# Recognition of a YdhG-like domain by a helical minibinder

A helix that binds across β-strands and loops has most of its backbone hydrogen bonds already satisfied, so its side chains must answer whatever the surface presents. On this target, a YdhG-like domain-containing protein from Gammaproteobacteria, that means a mixture of aromatic rings, aliphatic groups, charges and exposed peptide bonds. The problem is to bury nonpolar surface without stranding polar groups.

Target sequence: MVQLKTQENDASVLEFLNTVANKTRQKDSLVVTELMAKASLERAKMWGGSIIGFGKHHYKYADGRDANICKIGFSPRANSLVFYLGNFEHRQALLNRLGKHRVSGSNGVGCLYINKLDDIDLPVLEEIFNNAFHHSKH

Starting minibinder, 79 residues: GEEEEELLSKVAEYIRRAVQRMEDDDDEDAMDKAIERIQEASGIENPEELLELIEEAAEEYGVDGDEVLMLMYRIIFQQ

The predicted pose of the binder on its target:
Amino acid sequence: MVQLKTQENDASVLEFLNTVANKTRQKDSLVVTELMAKASLERAKMWGGSIIGFGKHHYKYADGRDANICKIGFSPRANSLVFYLGNFEHRQALLNRLGKHRVSGSNGVGCLYINKLDDIDLPVLEEIFNNAFHHSKH
Amino acid sequence: GEEEEELLSKVAEYIRRAVQRMEDDDDEDAMDKAIERIQEASGIENPEELLELIEEAAEEYGVDGDEVLMLMYRIIFQQ
Repeated sequence: MVQLKTQENDASVLEFLNTVANKTRQKDSLVVTELMAKASLERAKMWGGSIIGFGKHHYKYADGRDANICKIGFSPRANSLVFYLGNFEHRQALLNRLGKHRVSGSNGVGCLYINKLDDIDLPVLEEIFNNAFHHSKH
Repeated sequence: GEEEEELLSKVAEYIRRAVQRMEDDDDEDAMDKAIERIQEASGIENPEELLELIEEAAEEYGVDGDEVLMLMYRIIFQQ
């Protein structure tokens, strides 16, 4: 059984971020954490060992078991920040204004990847977080 | 059955390979490719059934929970 672990304190997020060796990614992760918290009005929580998530979305397995996953989140990776934002209102228009980024997936609604925050317009990224959390197309 | 166990083993292998490609090669598309392979091997397109298959494979074969979460997120929110 996959265990979606609820991490209930910000110290766990800070301890994780202290392990991020790349200083730019570490600094950028702190900024993203603050912006996602502001947009969502949720506390940052660790989901597993490397995902910083905000909010909860309830779902069911086919056999009727209940589970939760964060509504939005991100993870610092070796070469980029990966963002878990789903699909949301005005997604493509906002991405067109964002700056340098990549999106995975065949239909353009996959994860958003940003190498560093200096590559993008931070106010646009904040609007993306707000729409992903509050104006999801789920 | 043994056919089900073979499927679960394949699913776990696809997830582990995707994790390794993301970590070793920074391949952002690795998880999307894993989802496609799982769908092809299982014939499953229904998200709730797909999530159940992935959870069962991960539990049986010890796949890292973080990578399962990433895959599940893509299935739930990125369709």

All structures and outcomes here come from computational prediction, and none has been checked by experiment. Each step applies script-chosen mutations to the parent, the best binder so far, and only a variant that outscores the parent replaces it.

## 1. D29S and F77Y

Binder D29 only grazes target S104 and G105. Binder F77, in helix 4, rests against target H57, I69 and H138 and shares a backbone hydrogen bond with target N87. The variant scores below the parent.

The serine finds no steady partner, and the tyrosine touches just target H57 and G86. Its added hydroxyl may displace the ring from a close-fitting site.

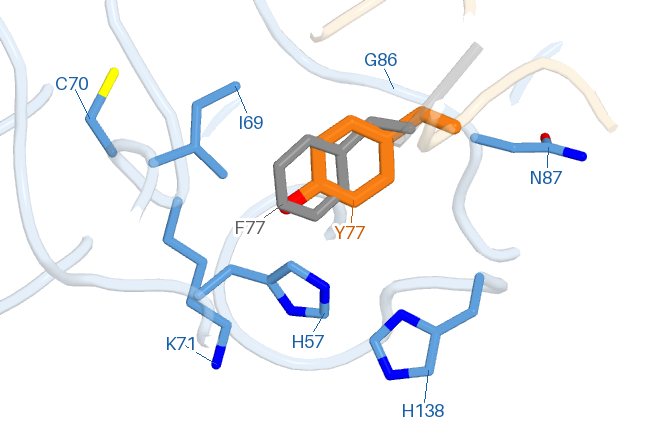
F77Y, with the old side chain in gray, the new one in orange, and target residues including H57, I69 and H138 in blue. The close-ups each come from a single predicted structure, whose polar contacts are dashed; the text goes by what most predictions agree on, which may be fewer bonds.

## 2. M22A and Y73I

In helix 1, binder M22 brushes target R77. In helix 4, binder Y73 lies against target I69, K71, Y84 and L85, hydrogen-bonding to the backbone of all but I69. Predicted affinity decreases.

The alanine has no lasting contact, while the isoleucine reaches only target I69 and Y84. Losing the tyrosine's length and hydroxyl is the likelier cause.

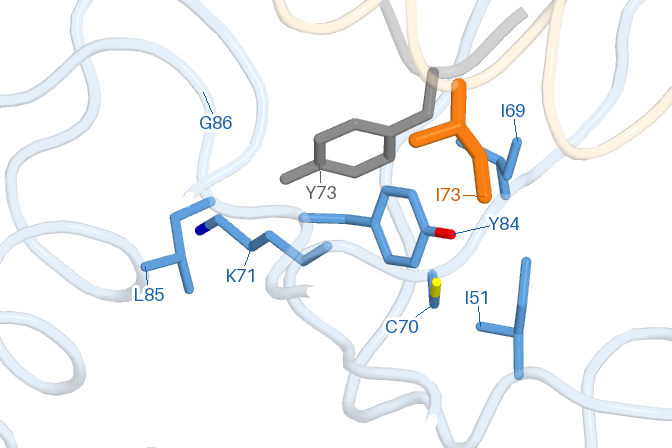
Y73I beside target I69, K71, Y84 and L85.

## 3. M70R and I76L

Both mutations fall in helix 4, where binder M70 contacts target R77 and Y84. Binder I76 meets target Y59 and I69, and its backbone bonds to target H138. The pair comes out far behind in the prediction.

The model cannot place this binder reliably, so its contacts are unknown. Repulsion between the new arginine and target R77 is plausible, although leucine's different branching may contribute.

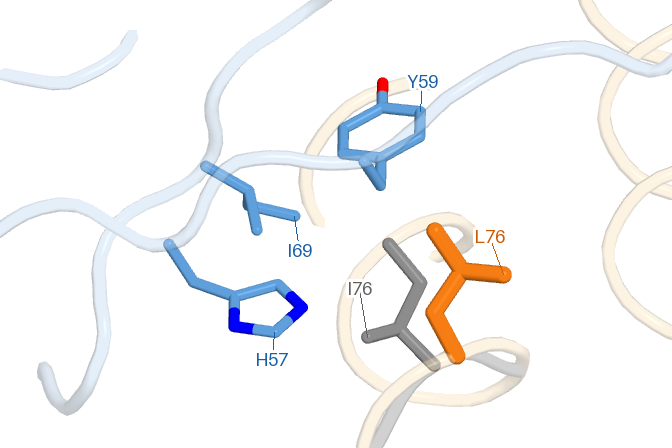
I76L, laid onto the parent's pose, near target H57, Y59 and I69.

## 4. D29N and E48A

Binder D29, in helix 2, sits at the fringe of target S104 and G105. Binder E48, in helix 3, touches target A62 and bonds to it backbone to backbone. Predicted affinity increases, and this variant becomes the parent.

The asparagine hydrogen-bonds to the backbone of target G105 and S106, probably because an amide can donate where a carboxylate cannot. The alanine preserves the hold on target A62 while removing a charge near target D63, which may also help.

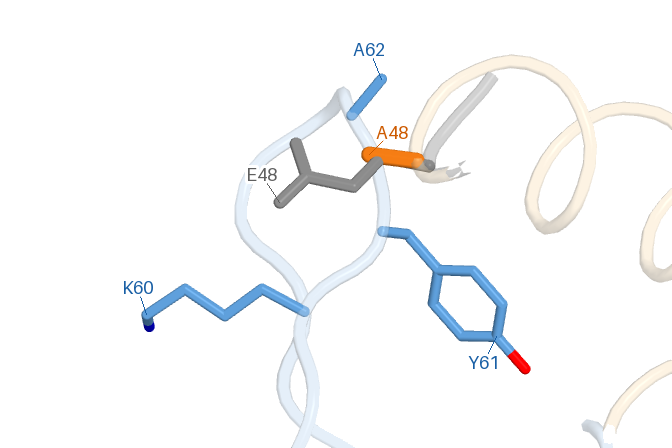
E48A next to target K60, Y61 and A62.

## 5. N29L and M72H

Binder N29 bonds to the backbone of target G105 and S106, and binder M72, in helix 4, leans on target Y61. These substitutions are expected to hurt.

The leucine touches target G105, but its side chain cannot hydrogen-bond. The histidine keeps target Y61 and bonds to target Y59, while binder E55 loses its salt bridge to target R65. The polar losses apparently outweigh the gain.

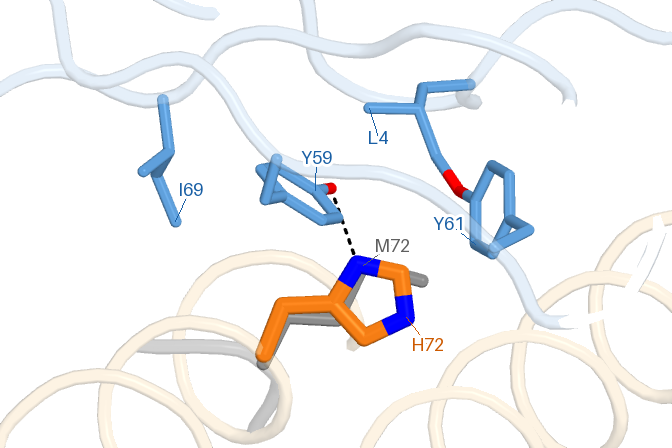
M72H among target L4, Y59, Y61 and I69.

## 6. E52Y and Q78D

In helix 3, binder E52 contacts target Y61 and the like-charged D63, and bonds to the target backbone at A62 and D63. In helix 4, binder Q78 covers target V109 and G110, with a backbone bond to target N107. The result ranks below the parent.

The tyrosine lies along target Y61, A62 and D63 without the glutamate's hydrogen bonds. The aspartate remains against target V109 and G110, where its charge may be costly to desolvate.

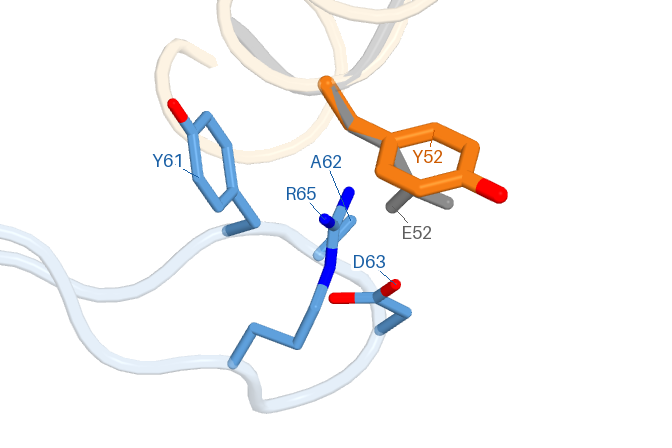
E52Y facing target Y61, A62, D63 and R65.

## 7. F77H and Q79N

Binder F77 nestles among target H57, I69 and H138, whereas the binder's terminal Q79 hardly reaches target N107 and V109. Predicted affinity decreases sharply.

The histidine retains target H57 and I69 and hydrogen-bonds to target H138, which the asparagine just brushes. A smaller, more polar ring may suit this site poorly, but the contacts do not explain so large a loss.

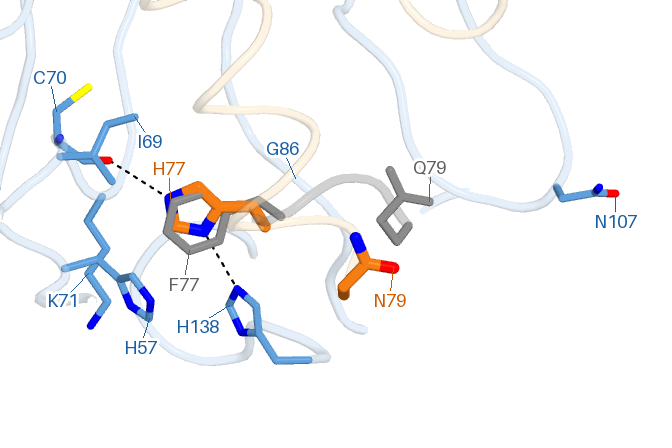
F77H and Q79N with target H57, I69, N107 and H138.

## 8. D32S and R74Y

Binder D32, in helix 2, touches target G105 and bonds to both the backbone and side chain of target S106. Binder R74, in helix 4, bonds to target N107. This combination scores far below the parent.

The serine barely meets target S106, and the tyrosine only skims target S104, G105 and G110. Releasing this loop from both helices at once probably accounts for the drop.

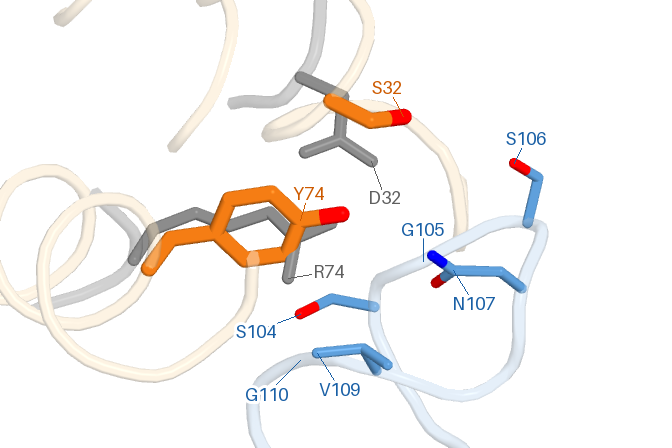
R74Y and D32S around target S104, G105, S106 and N107.

## 9. D26W and R74Q

From a binder loop, D26 forms a salt bridge with target R102, while binder R74 holds target N107. The mutations are expected to hurt badly.

The tryptophan lies against target R102 and Y113 but offers no countercharge, and the glutamine scarcely reaches target C111. Binder Y73 and I76 also lose some packing, so the cost may be spread across the interface.

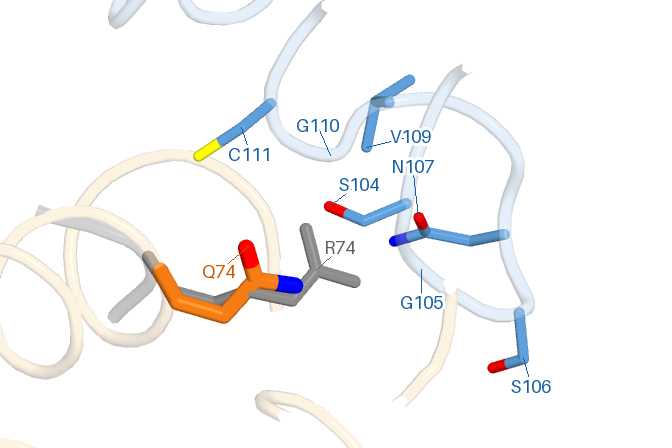
R74Q near target N107, V109, G110 and C111.

## 10. E28Q and D32N

The binder's loop residue E28 touches target S104 and pairs its backbone with target G105, close to where binder D32 bonds to target S106. With both acids converted to amides, the design falls far behind in the prediction.

No dependable bound arrangement emerges. Because the shapes hardly change, lost charge or hydrogen-bond acceptors are the likely explanation.

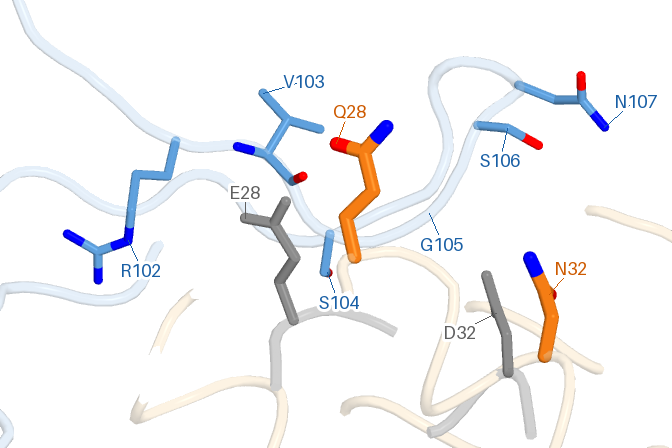
E28Q and D32N with target R102, S104, G105 and S106.

## 11. E52L and L69F

Binder E52 bonds to the target backbone but sits near the carboxylate of target D63. Binder L69, in helix 4, contacts target T6, I51 and I69. The variant scores above the parent, and both mutations are carried forward.

The phenylalanine keeps those neighbors and extends to target C70 and Y84, suggesting that there is room to fill. The new leucine covers target Y61, A62 and D63, and relief of charge repulsion may repay its lost hydrogen bonds.

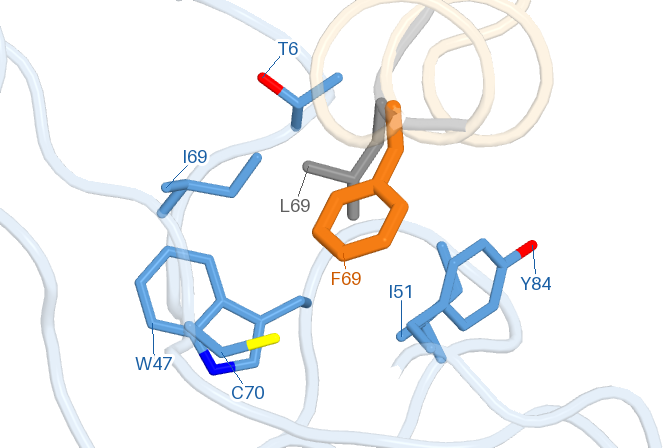
L69F among target T6, I51, I69, C70 and Y84.

## 12. E28K and Y73H

Binder E28 adjoins target S104 and G105, and binder Y73 bonds to the backbone of target K71, Y84 and L85. A large decrease in predicted affinity follows.

The lysine keeps only the backbone link to target G105. The histidine bonds to the backbone of target C70 and K71, seemingly too short to reproduce the tyrosine's network. Charge reversal near target R102 could add to the penalty.

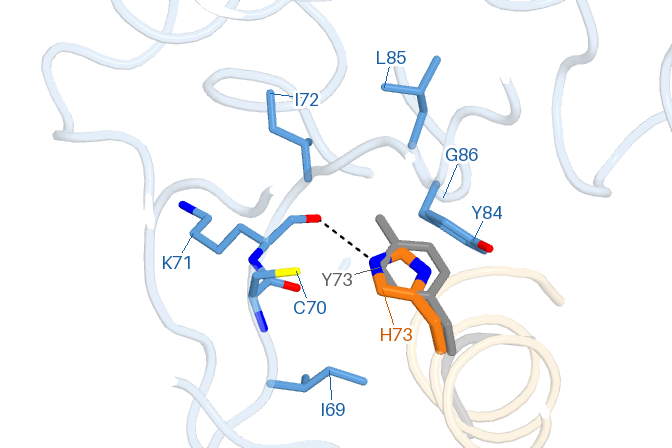
Y73H beside target C70, K71, Y84 and L85.

## 13. E59I and Q78F

Binder E59, in helix 3, has no steady target partner, while binder Q78 lies over target V109 and G110. This pair comes out ahead in the prediction and defines the new parent.

The isoleucine engages target V2, Q3 and L4. The phenylalanine spans target G86, N87, V109 and G110. Added nonpolar burial at either site may outweigh the hydrogen bonds lost along target G105 to N107.

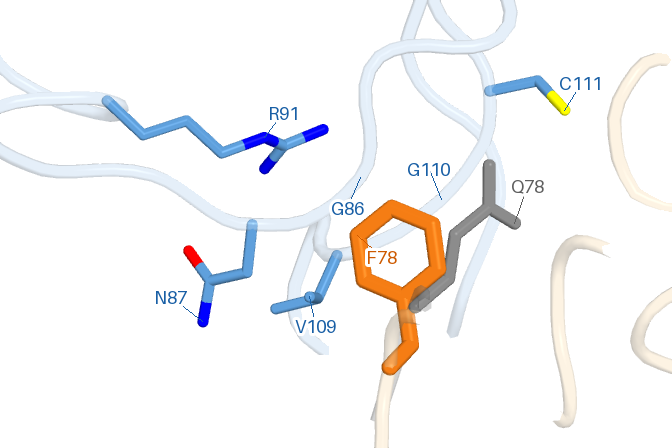
Q78F with target G86, N87, V109 and G110.

## 14. D26E and G65A

Both positions lie in binder loops: D26 now touches target N79, and G65 makes glancing contact with target T6. The mutant scores below its parent.

The alanine meets target K5 and T6, but the glutamate has no stable contact, and binder E28 loses its interactions with target R102, S104 and Y113. The longer side chain may rearrange the binder's acidic loop.

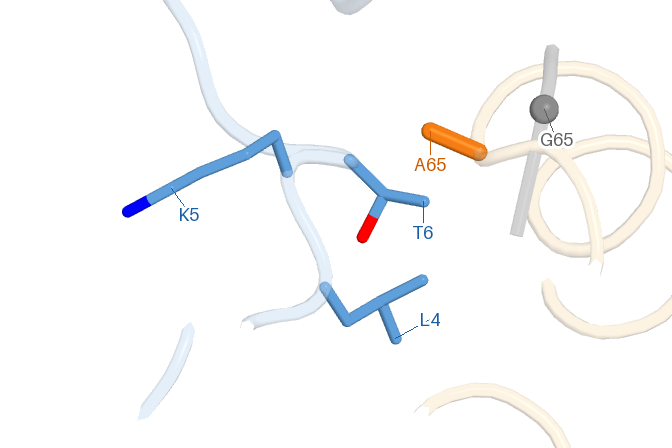
G65A alongside target L4, K5 and T6.

## 15. E28V and I76V

In this parent, binder E28 forms a salt bridge with target R102 and touches target S104 and Y113. Binder I76 rests on target Y59 and I69. Predicted affinity is essentially unchanged, so the parent stays.

Binder V28 keeps the packing without the salt bridge, and binder V76 keeps target Y59 but gives up target I69. Neither lost interaction appears essential, although opposing effects could cancel.

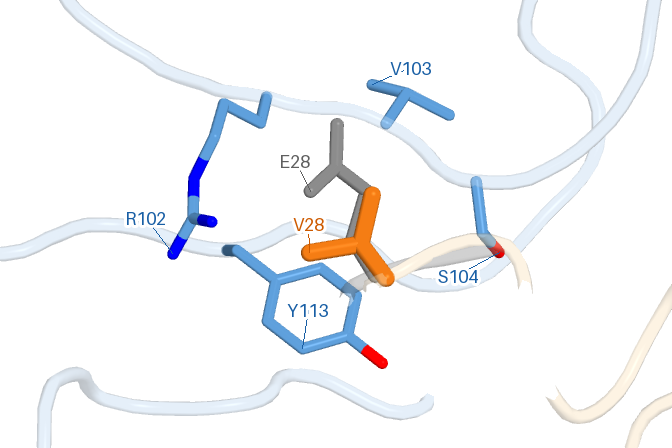
E28V near target R102, S104 and Y113.

## 16. D26E and F77H

Binder D26 contacts target N79, and binder F77 still sits against target H57, I69 and H138. In the prediction, the double mutant comes out behind.

The glutamate again lacks a steady partner, and the histidine retains only target H57. Both mutations have appeared in losing pairs, so either loss of contact could be responsible.

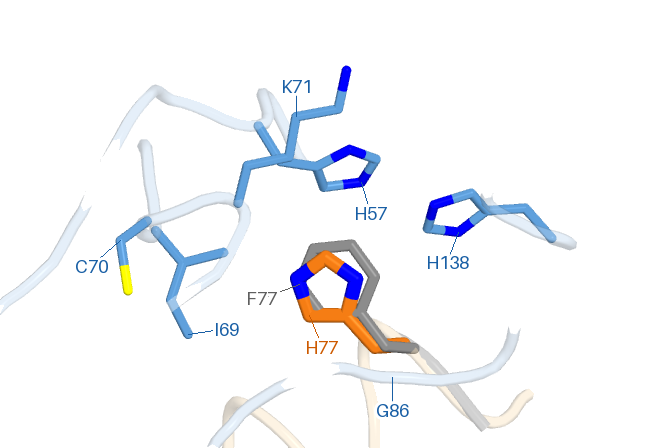
F77H amid target H57, I69, G86 and H138.

## 17. A48M and F77W

Two side chains grow: binder A48, which adjoins target A62, and binder F77, which meets target H57, I69 and H138. Predicted affinity decreases steeply.

The methionine reproduces the alanine's contacts, though binder L52 leaves target A62. The tryptophan adds packing on target K71 and a bond to the backbone of target C70. These contacts do not explain the loss; strain from the bulkier ring is one possibility.

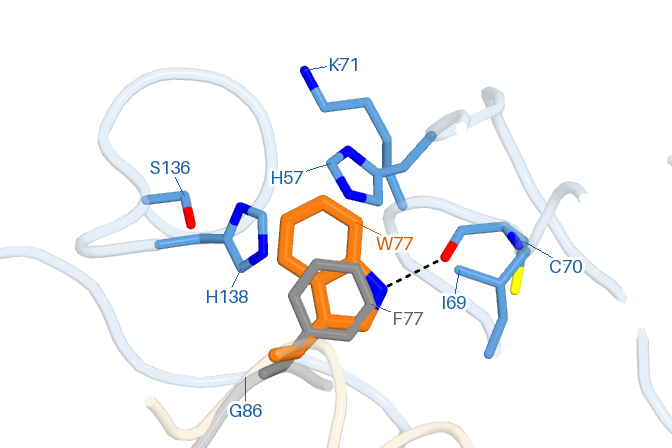
F77W with target H57, I69, C70, K71 and H138.

## 18. M70Q and R74L

Binder M70 now rests on target Y84, and binder R74 bonds to the backbone of target V109. Together the mutations are expected to help, and both are kept.

The glutamine hydrogen-bonds to target R77 and Y113 while touching target Y84 and C111. The leucine settles on target G110 and C111. The likely benefit is a better match of polarity, with a neutral amide beside polar groups and a hydrocarbon against a less polar patch.

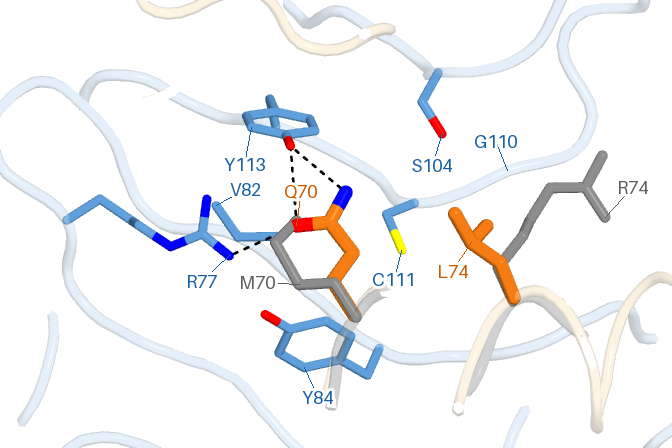
M70Q and R74L among target R77, Y84, G110, C111 and Y113.

## What the target wants from a binder

The best design is the product of step 18. It carries D29N, E48A, E52L, E59I, L69F, M70Q, R74L and Q78F, and scores far above the start.

Final sequence: GEEEEELLSKVAEYIRRAVQRMEDDDDENAMDKAIERIQEASGIENPAELLLLIEEAAIEYGVDGDEVFQLMYLIIFFQ

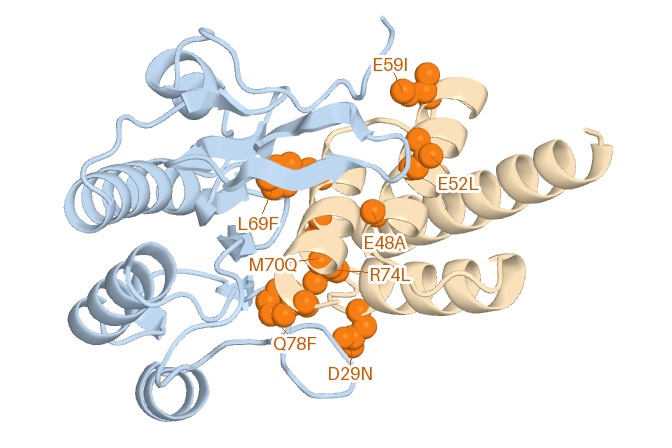
The final complex, with the target in pale blue, the binder in pale orange, and side chains that differ from the start as orange spheres.

Because every step changes two residues, preferences at single positions are inferences. The predictions favor an interface carried by binder helix 4, with aromatic rings at 69, 73, 77 and 78. Phenylalanine suits 69 and 78, where it widens the packing. Position 73 favors tyrosine, whose hydroxyl can reach the target backbone, and 77 favors phenylalanine. Between these rings, the preferred residues are a neutral amide at 70 and aliphatic side chains at 74 and 76.

On binder helix 3, the predictions favor alanine at 48 and branched hydrocarbons at 52 and 59, covering target Y61 to D63 and the target's amino terminus. The target loop around G105 calls for polar partners, supplied by binder N29 and D32, while binder D26 pairs with target R102. Binder D66 bonds to target G49 and S50 in both the starting and final designs, but its importance is untested.

The changes to avoid, as far as the predictions go, are shortening binder Y73, making binder F77 larger or more polar, neutralizing binder D32, enlarging binder D26, putting an acid at binder position 78, and placing positive charge near target R77 or R102. Extra contacts alone do not ensure higher predicted affinity: each side chain also has to match the size and polarity of its site.